Researcher: How does an antibody grip a surface where small hydrophobic patches lie among charged and polar side chains? That is the problem posed by this transcriptional regulator from Ferrovum, or possibly one domain of it.

The target sequence is: MKPILLAYLRTLSVSQKDELAHACNTSIGYIRKACSKGQLLSPERCVLIEQISQGVVTRKDLRPDDWHLIWPEKKQDWSMPLTQGSTN

The starting Fv is: VH: EVQLVESGGGLVQPGGSLRLSCAASGFTLSSYTMNWVRQAPGKGLEWVANIFVVTGSAYYVDSVRGRFTISRDNAKNSLYLQMNSLRAEDTAVYYCARGFIDEDGYPTRAFGYWGQGTLVTVSS VL: DIQMTQSPSTLSASVGDRVTITCRASQSIYYFLAWYQQKPRKAPKLLIYKTSLLLSGVPSRFSGSGSGTEFTLTISSLQPDDFATYYCQQGFAAPVTFGGGTKVEIK

The two are predicted to dock like this:
């Protein structure tokens, strides 16, 4: 779901938006346009956005219908509730 | 065992400088977003700065931008905070903190590991 | 910046009491809220992240709830080890910001 992405982007300064877009090899304009048109971001960009946002926007948020097919190693999110974290 | 040990605090006059160090053990410091968080005596917590793991970029709270510089030395597995043009309101215990990654591998903006802090006192 | 307001600032309670601490955000932070415990002259300890997810090793008497702008930390039966100051922290918008703290004291 892309509404959380747009909400997150509104929390960023201009320079922070430019850094996110640069790291994703794209522009903020492209990201916003993809959201408004319902277009999916590439799997690579989804992973980068998840890492840059430090989990505010996840790859599951960005690709709700096929994330489990692209990242089968993340099946834990699909089949188990996130009721407990671990210390690291 | 993950450990963070801060050092370099002390008494300094307004306008002075200090360099804080945070020695990390039990993990590779460059693999995590590292943070400085401070707490003025008898007060609450304030995030100060971080080095973001993905981009390597440094970010600062507005009140210290231009005066403080966060950096790291990967060979020494250490994080630093260079503090210049110090003011009385910078008086605080400074904590080094590592970003928390949950058991499912999701990054968070919470702080899972903290050092015990180093006191910086800025007074005449 | 997102302002985090905790209430009460101080709370007196006895062992065995149910304790509830509230945290209000100045704008929606969705579920990106963490709770910390801090004892005097010690570093904060992360208890809960993403509103309700307990870290491993945190006693099950601690629970978190809420969403959007209103959040609570509950201790179902207060124990002697639980007398401390508690802070909420939003992780939605940079910079991350903390509540002013709630000191839980023995009655």
């Amino acid at each position: 779901m892309k509404p959380i992405l747009l909400a997150y982007l509104r929390t960023l300064s201009v320079s922070q938006k430019d850094e996110l877009a640069h790291a994703c090899n794209t522009s903020i304009g492209y990201i916003r346009k993809a959201c408004s048109k319902g277009q999916l971001l590439s799997p690579e960009r989804c992973v980068l956005i998840e890492q840059i946002s430090q989990g505010v926007v996840t790859r599951k948020d960005l690709r709700p219908d096929d994330w489990h097919l692209i990242w089968p190693e993340k099946k834990q999110d699909w089949s188990m509730p996130l009721t407990q974290g671990s210390t690291n | 065992e993950v450990q963070l040990v801060e050092s370099g605090g002390g008494l300094v006059q307004p306008g002075g400088s200090l360099r804080l160090s945070c020695a990390a053990s039990g993990f590779t410091l460059s693999s995590y977003t590292m943070n400085w968080v401070r707490q003025a005596p008898g007060k609450g917590l304030e995030w100060v700065a971080n080095i973001f793991v993905v981009t390597g970029s440094a970010y600062y709270v507005d009140s210290v931008r231009g005066r403080f510089t966060i950096s790291r030395d990967n060979a020494k597995n250490s994080l630093y905070l260079q503090m210049n043009s110090l003011r009385a309101e910078d008086t605080a215990v400074y904590y080094c903190a590592r970003g928390f990654i949950d058991e499912d591998g999701y990054p968070t903006r919470a702080f899972g590991y903290w050092g015990q802090g180093t006191l910086v006192t800025v007074s005449s | 910046d997102i302002q985090m307001t905790q209430s009460p600032s101080t709370l007196s309670a006895s062992v065995g009491d149910r304790v509830t601490i509230t945290c209000r955000a100045s704008q929606s932070i969705y579920y990106f809220l963490a709770w910390y415990q801090q004892k005097p002259r010690k570093a904060p300890k992360l208890l809960i992240y993403k509103t309700s997810l307990l870290l491993s090793g945190v006693p099950s008497r601690f629970s978190g709830s809420g969403s959007g702008t209103e959040f609570t930390l509950t201790i179902s039966s207060l124990q002697p080890d639980d007398f401390a100051t508690y802070y909420c922290q939003q992780g939605f918008a940079a910079p991350v910001t903390f509540g002013g703290g709630t000191k839980v004291e023995i009655k």

Modeller: It has to cover the greasy patches without leaving polar groups stranded. All structures and outcomes here come from computational prediction, not measurement. Numbering is sequential along each chain, and binder residues are marked heavy or light.

Researcher: The first trial is heavy Y106W, in CDR-H3. The tyrosine rests against target Glu50 and Thr58. What happens?

Modeller: The change is computed to be neutral, so tyrosine stays. The binder shifts, and tryptophan hydrogen-bonds to target Glu50 and meets Gln51 and Arg59. It seems to exchange one set of contacts for a comparable one.

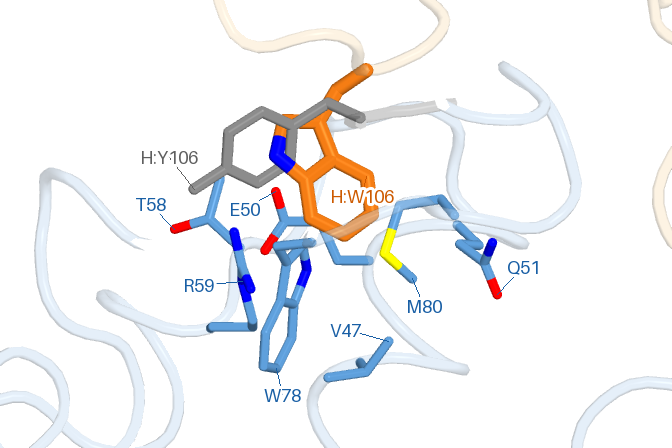
Heavy Y106W near target Glu50, Gln51, Thr58 and Arg59, with the old side chain gray, the new one orange and target residues blue. In every panel, a dashed line is a polar contact in that particular model; only those that persist from model to model count as bonds in the text.

Researcher: What about heavy I101W? That CDR-H3 isoleucine has no consistent contact with the target.

Modeller: It is computed to be unfavorable and is dropped. The variant cannot be placed reliably, so there are no contacts to interpret. The bulky ring may disturb the loop's shape.

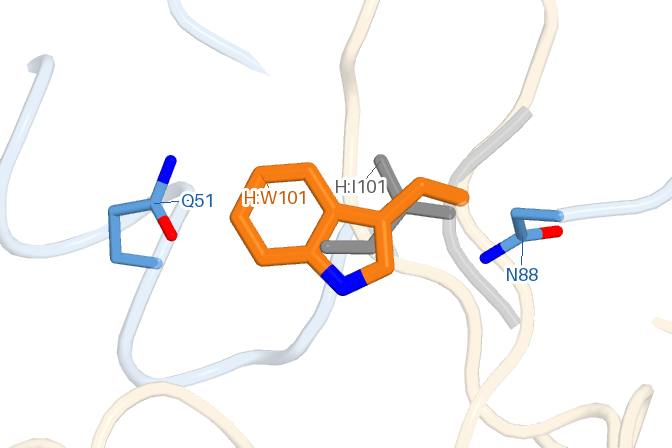
Heavy I101W laid onto the parent's pose, with target Gln51 and Asn88.

Researcher: And heavy I101M, replacing the same isoleucine?

Modeller: That is computed to make little difference, and isoleucine remains. The binder moves and heavy Tyr106 leaves target Thr58, while methionine finds no lasting partner. A flexible chain is perhaps easier to accommodate here than a large ring.

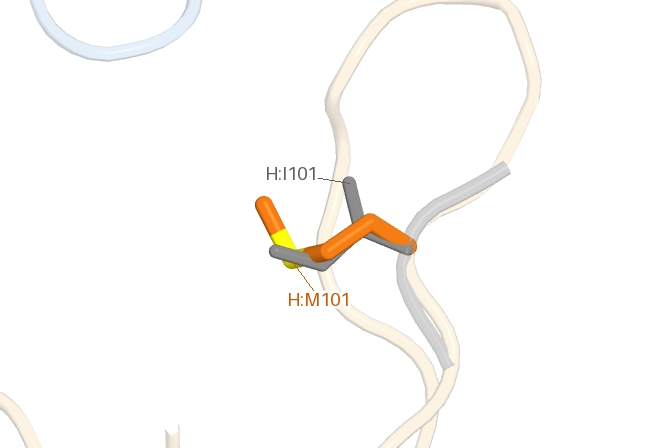
Heavy I101M, with the old binder laid onto the new pose and no target residue close enough to draw.

Researcher: Take heavy F52P with light F32Y/G91R. Heavy Phe52, in CDR-H2, lies on target Ile52 and Gln54. Light Phe32, in CDR-L1, contacts target Val56, which light Gly91 in CDR-L3 only grazes.

Modeller: The combination is computed to be unfavorable and is set aside. No dependable binding arrangement emerges. Proline could strain its loop, or arginine could crowd a hydrophobic spot, but no single change can be blamed.

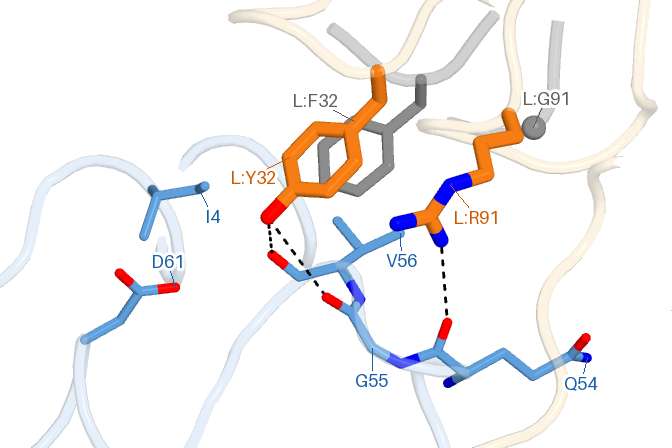
Light F32Y/G91R near target Ile4, Gln54, Gly55 and Val56.

Researcher: How does light L54I fare? This CDR-L2 leucine just brushes target Gln84 and Gly85.

Modeller: It is computed to be favorable and enters the parent sequence. The binder settles differently, but isoleucine has no persistent target contact, so the contacts do not explain the gain.

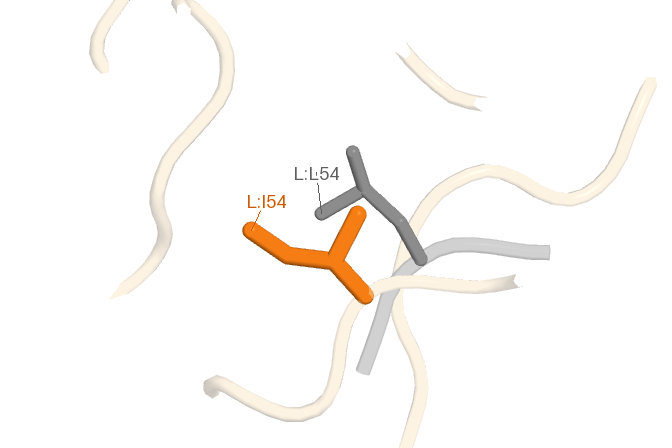
Light L54I, with no target residue close enough to draw.

Researcher: Now heavy F52L, at the phenylalanine covering target Ile52 and Gln54.

Modeller: This is computed to be strongly favorable, and it is carried forward. Leucine keeps both partners, and heavy Thr55 now reaches target Ile52. A smaller side chain that is still hydrophobic probably lets CDR-H2 nestle closer to the helix.

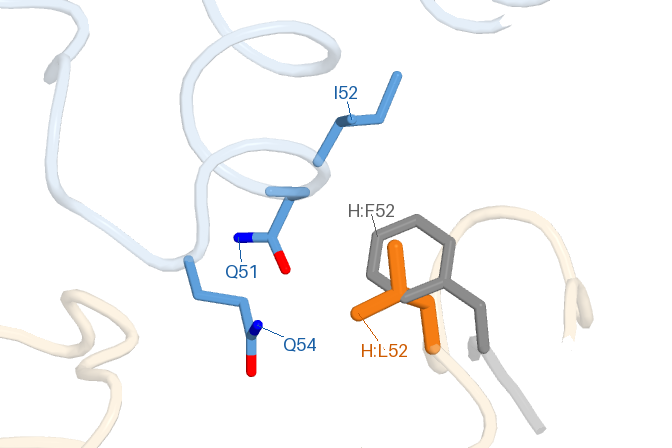
Heavy F52L beside target Gln51, Ile52 and Gln54.

Researcher: What does heavy Y106W do in this parent sequence, where the tyrosine contacts target Glu50, Thr58, Arg59 and Lys74?

Modeller: It is computed to be neutral here too, and is not kept. Tryptophan adds target Trp67, and the heavy Gly105 backbone hydrogen-bonds to target Lys74, but heavy Pro107 loses target Gln51. Gains and losses may cancel.

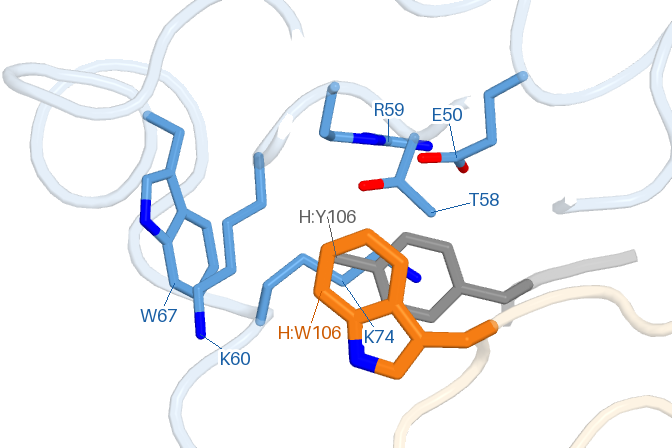
Heavy Y106W among target Glu50, Thr58, Arg59, Trp67 and Lys74.

Researcher: And heavy D104G? That CDR-H3 aspartate hydrogen-bonds to target Lys74 through its backbone.

Modeller: The computed effect is negligible, leaving the parent sequence as it is. Glycine makes the same backbone bond, which suggests that the acidic side chain contributes little.

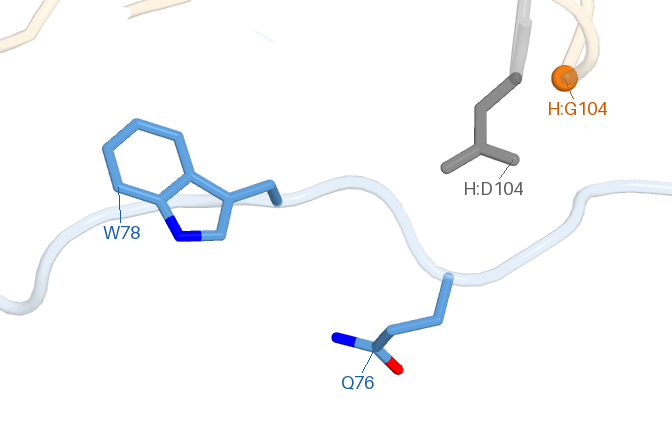
Heavy D104G near target Gln76 and Trp78.

Researcher: Next is heavy P107F, also in CDR-H3. The proline sits against target Glu50, Gln51 and Gln54.

Modeller: It is computed to be strongly unfavorable, so proline stays. Phenylalanine keeps target Gln54 and forms a backbone-to-backbone hydrogen bond with Gly55, but loses Glu50 and Gln51. The repositioned binder also bonds heavy Ser57 to target Glu19 and brings heavy Tyr59 against target Gln16. These additions apparently cannot replace a compact ring that fits the helix and stiffens the loop.

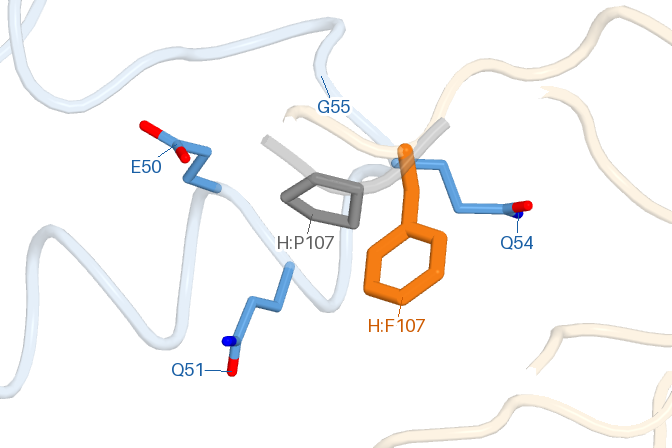
Heavy P107F beside target Glu50, Gln51, Gln54 and Gly55.

Researcher: What about light I54L, restoring leucine? The isoleucine now grazes target Pro81.

Modeller: The reversal is computed to be neutral, and isoleucine is retained. Leucine has no regular target partner. The earlier gain at this position therefore looks dependent on context, or uncertain.

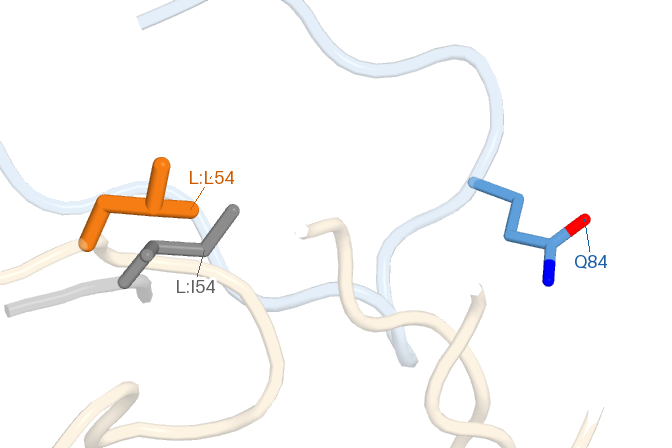
Light I54L near target Gln84.

Researcher: Consider heavy T33N/D104G/Y106W. Heavy Thr33, in CDR-H1, skims target Gln54. Heavy Asp104 has its backbone bond to target Lys74, and heavy Tyr106 contacts target Glu50, Thr58, Arg59 and Lys74.

Modeller: Together they are computed to be favorable, and all three join the parent sequence. The binder shifts, with tryptophan adding target Trp67 and a hydrogen bond to the Lys75 backbone. Heavy Gly105 takes over the bond to target Lys74, while heavy Asn33 and Gly104 touch the target only lightly. Heavy Pro107 loses target Gln51, and heavy Asp102 comes near the like charge of target Asp77. Glycine's flexibility may help seat the indole, but both changes are neutral alone and T33N is never isolated, so the credit belongs to the set.

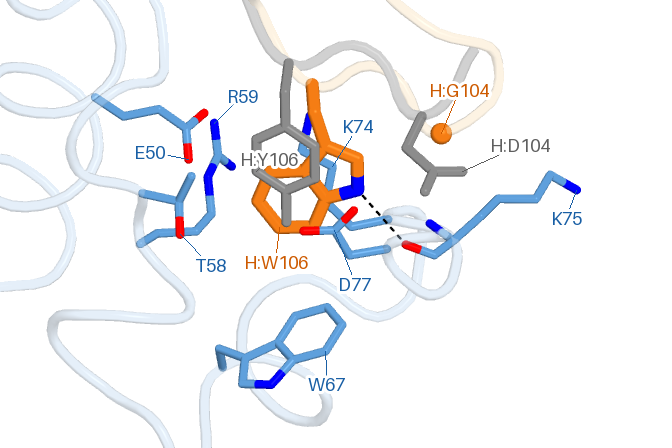
Heavy D104G/Y106W with target Glu50, Thr58, Arg59, Trp67, Lys74, Lys75 and Asp77.

Researcher: How about light L53N? This CDR-L2 leucine leans on target Trp78 and Ser79.

Modeller: It is computed to be neutral and is not adopted. Asparagine holds on to target Trp78 but not Ser79, so this contact seems not to demand a hydrophobic side chain.

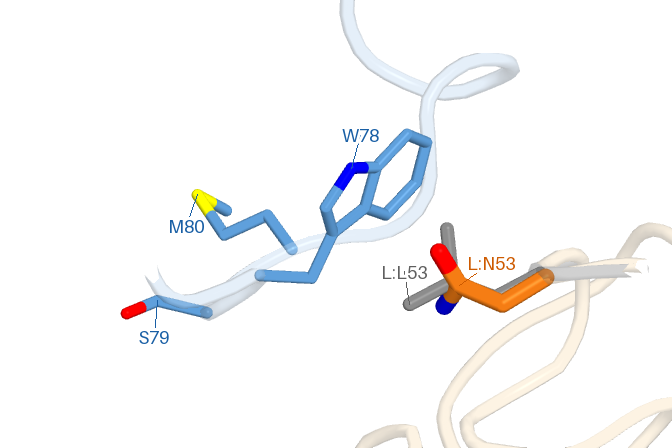
Light L53N beside target Trp78, Ser79 and Met80.

Researcher: And light Y31N, in CDR-L1, where the tyrosine makes glancing contact with target Ser79?

Modeller: No real difference is computed, and tyrosine stays. Asparagine does not engage the target, and light Leu53 slips off target Trp78. That stretch of target loop probably supplies little of the predicted binding.

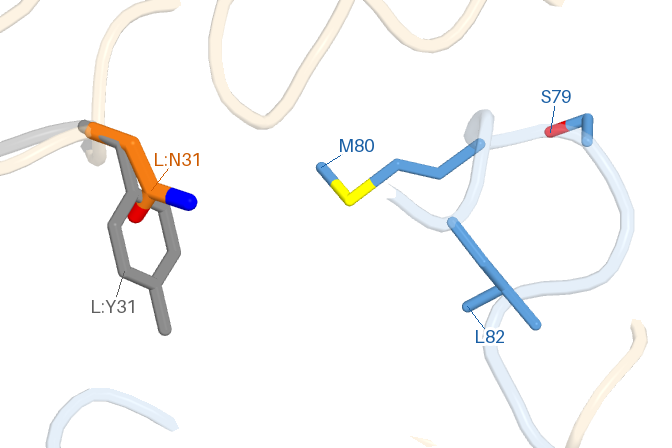
Light Y31N near target Ser79, Met80 and Leu82.

Researcher: Now heavy L52N with light L53Y/F92W. Heavy Leu52 currently contacts target Gln54, and light Leu53 contacts target Trp78 and Ser79. Light Phe92, in CDR-L3, covers target Ala7, Thr11 and Val56.

Modeller: This set is computed to be unfavorable and is discarded. The binder moves, and asparagine hydrogen-bonds to the target Ile52 backbone. Tyrosine lies along target Ser79, Met80 and Pro81, while tryptophan adds Ile4 and Tyr8. Other contacts form, including heavy Ser57 with target Glu19, but light Tyr30 loses target Ala7. Giving up the hydrophobic leucine at heavy 52 is a plausible cost, though the changes cannot be separated.

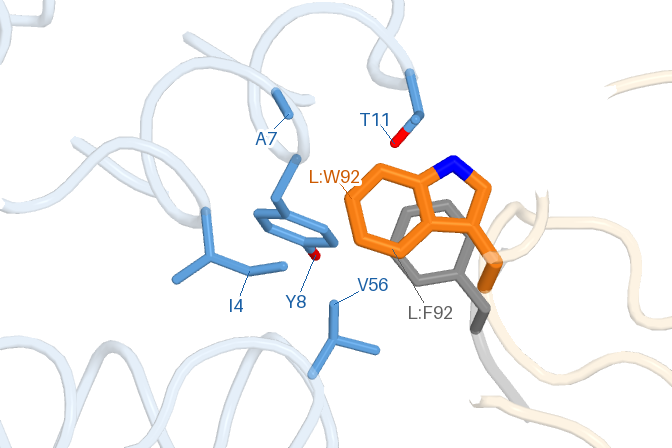
Light F92W among target Ile4, Ala7, Tyr8, Thr11 and Val56.

Researcher: What of light S52N, a CDR-L2 serine without any sustained target contact?

Modeller: The swap is computed to be neutral, so serine remains. Asparagine is equally unengaged, as one might expect of a similar polar group outside the interface.

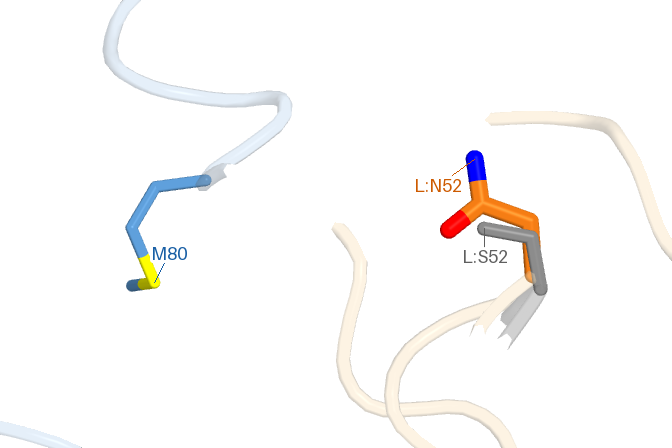
Light S52N near target Met80.

Researcher: Its neighbor, light Thr51, also lacks a regular partner. What does light T51K do?

Modeller: It too is computed to be neutral and is left out. Lysine finds nothing to pair with on the target, so its charge presumably goes unused.

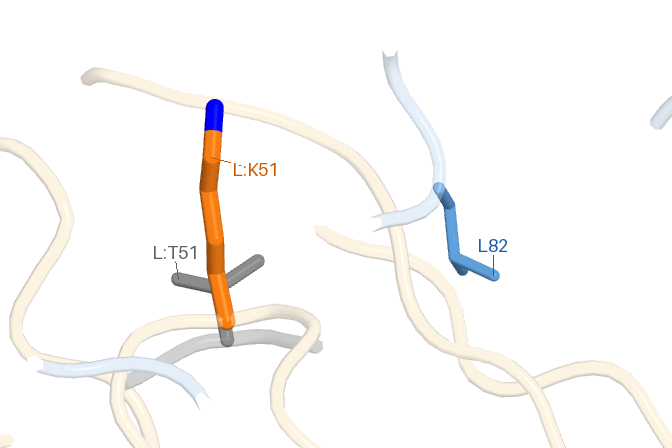
Light T51K near target Leu82.

Researcher: Take heavy T55S/Y59N with light S28R. In CDR-H2, heavy Thr55 touches target Ile52 and heavy Tyr59 hydrogen-bonds to target Glu19. Light Ser28, in CDR-L1, has no stable contact.

Modeller: These are computed to be unfavorable together, and the parent sequence stands. None of the new side chains holds the target, although heavy Asp102 does move away from target Asp77. Serine lacks threonine's methyl and asparagine lacks tyrosine's reach, so either loss could be responsible, and arginine's role is unresolved.

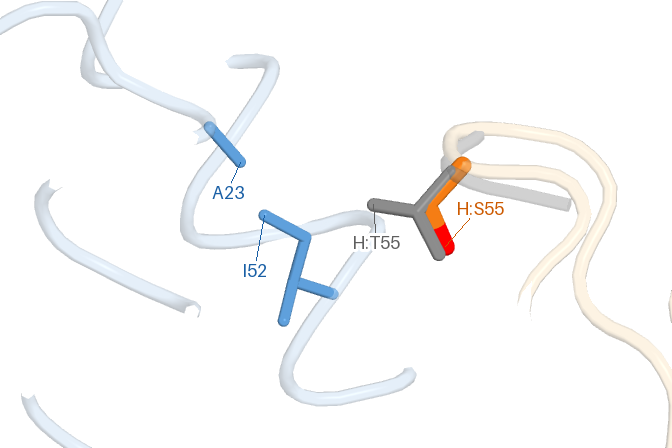
Heavy T55S near target Ala23 and Ile52.

Researcher: And light Y30E? That CDR-L1 tyrosine lies over target Ile4 and Ala7.

Modeller: It is computed to be neutral, and tyrosine is kept. Glutamate retains target Ile4 but not Ala7, while heavy Tyr59 gains side-chain packing with target Glu19. The position may be exposed enough for the charge to stay solvated.

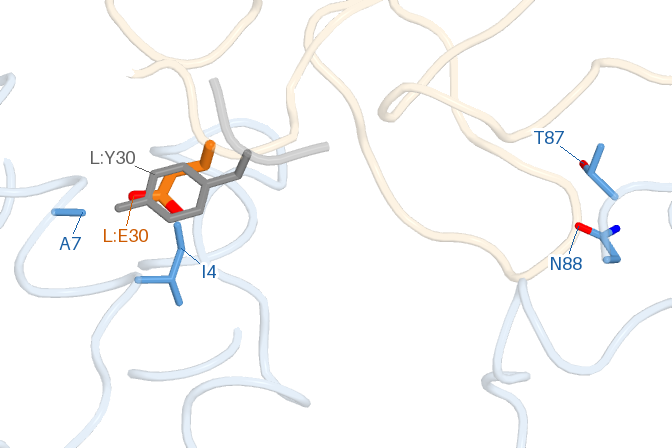
Light Y30E near target Ile4, Ala7, Thr87 and Asn88.

Researcher: Which design is best overall?

Modeller: The one carrying heavy T33N/F52L/D104G/Y106W and light L54I. It is computed to be much more favorable than the start, with a confidently predicted interface.

Its sequence is: VH: EVQLVESGGGLVQPGGSLRLSCAASGFTLSSYNMNWVRQAPGKGLEWVANILVVTGSAYYVDSVRGRFTISRDNAKNSLYLQMNSLRAEDTAVYYCARGFIDEGGWPTRAFGYWGQGTLVTVSS VL: DIQMTQSPSTLSASVGDRVTITCRASQSIYYFLAWYQQKPRKAPKLLIYKTSLILSGVPSRFSGSGSGTEFTLTISSLQPDDFATYYCQQGFAAPVTFGGGTKVEIK

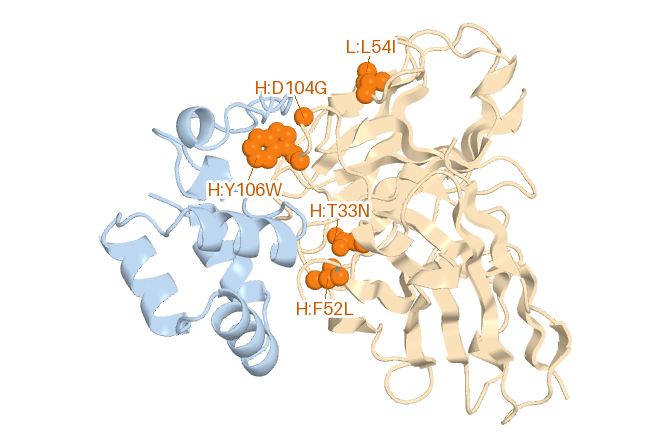
The final complex, with the target pale blue, the binder pale orange and side chains that differ from the start as orange spheres.

Researcher: So what does this target want from a binder?

Modeller: The predictions favor a close fit around target Glu50 to Gln54. That means leucine rather than phenylalanine at heavy 52, the clearest single gain, and a compact proline at heavy 107. Heavy Val54 and Thr55 cover target Ile52, and heavy Tyr59 reaches target Glu19, though none is tested alone. Heavy 106 suits an aromatic ring against target Glu50, Thr58, Arg59 and Lys74, with tryptophan preferred only alongside heavy Asn33 and Gly104.

In the modelled complex, light Phe32 and Phe92 give hydrophobic cover to the patch formed by target Ile4, Ala7, Thr11 and Val56. Heavy Arg109 hydrogen-bonds to the target Ser53 backbone, and light Lys50 forms a salt bridge with target Asp77, but neither is varied. Light 30, 31 and 51 to 53 tolerate the polar changes tried singly, without benefit.

The predictions argue against bulky rings at heavy 101 and 107 and, less firmly, against making heavy 52 polar or shortening heavy 55 and 59 together. Extra contacts alone do not ensure better predicted binding, especially when they displace the fit around that central helix.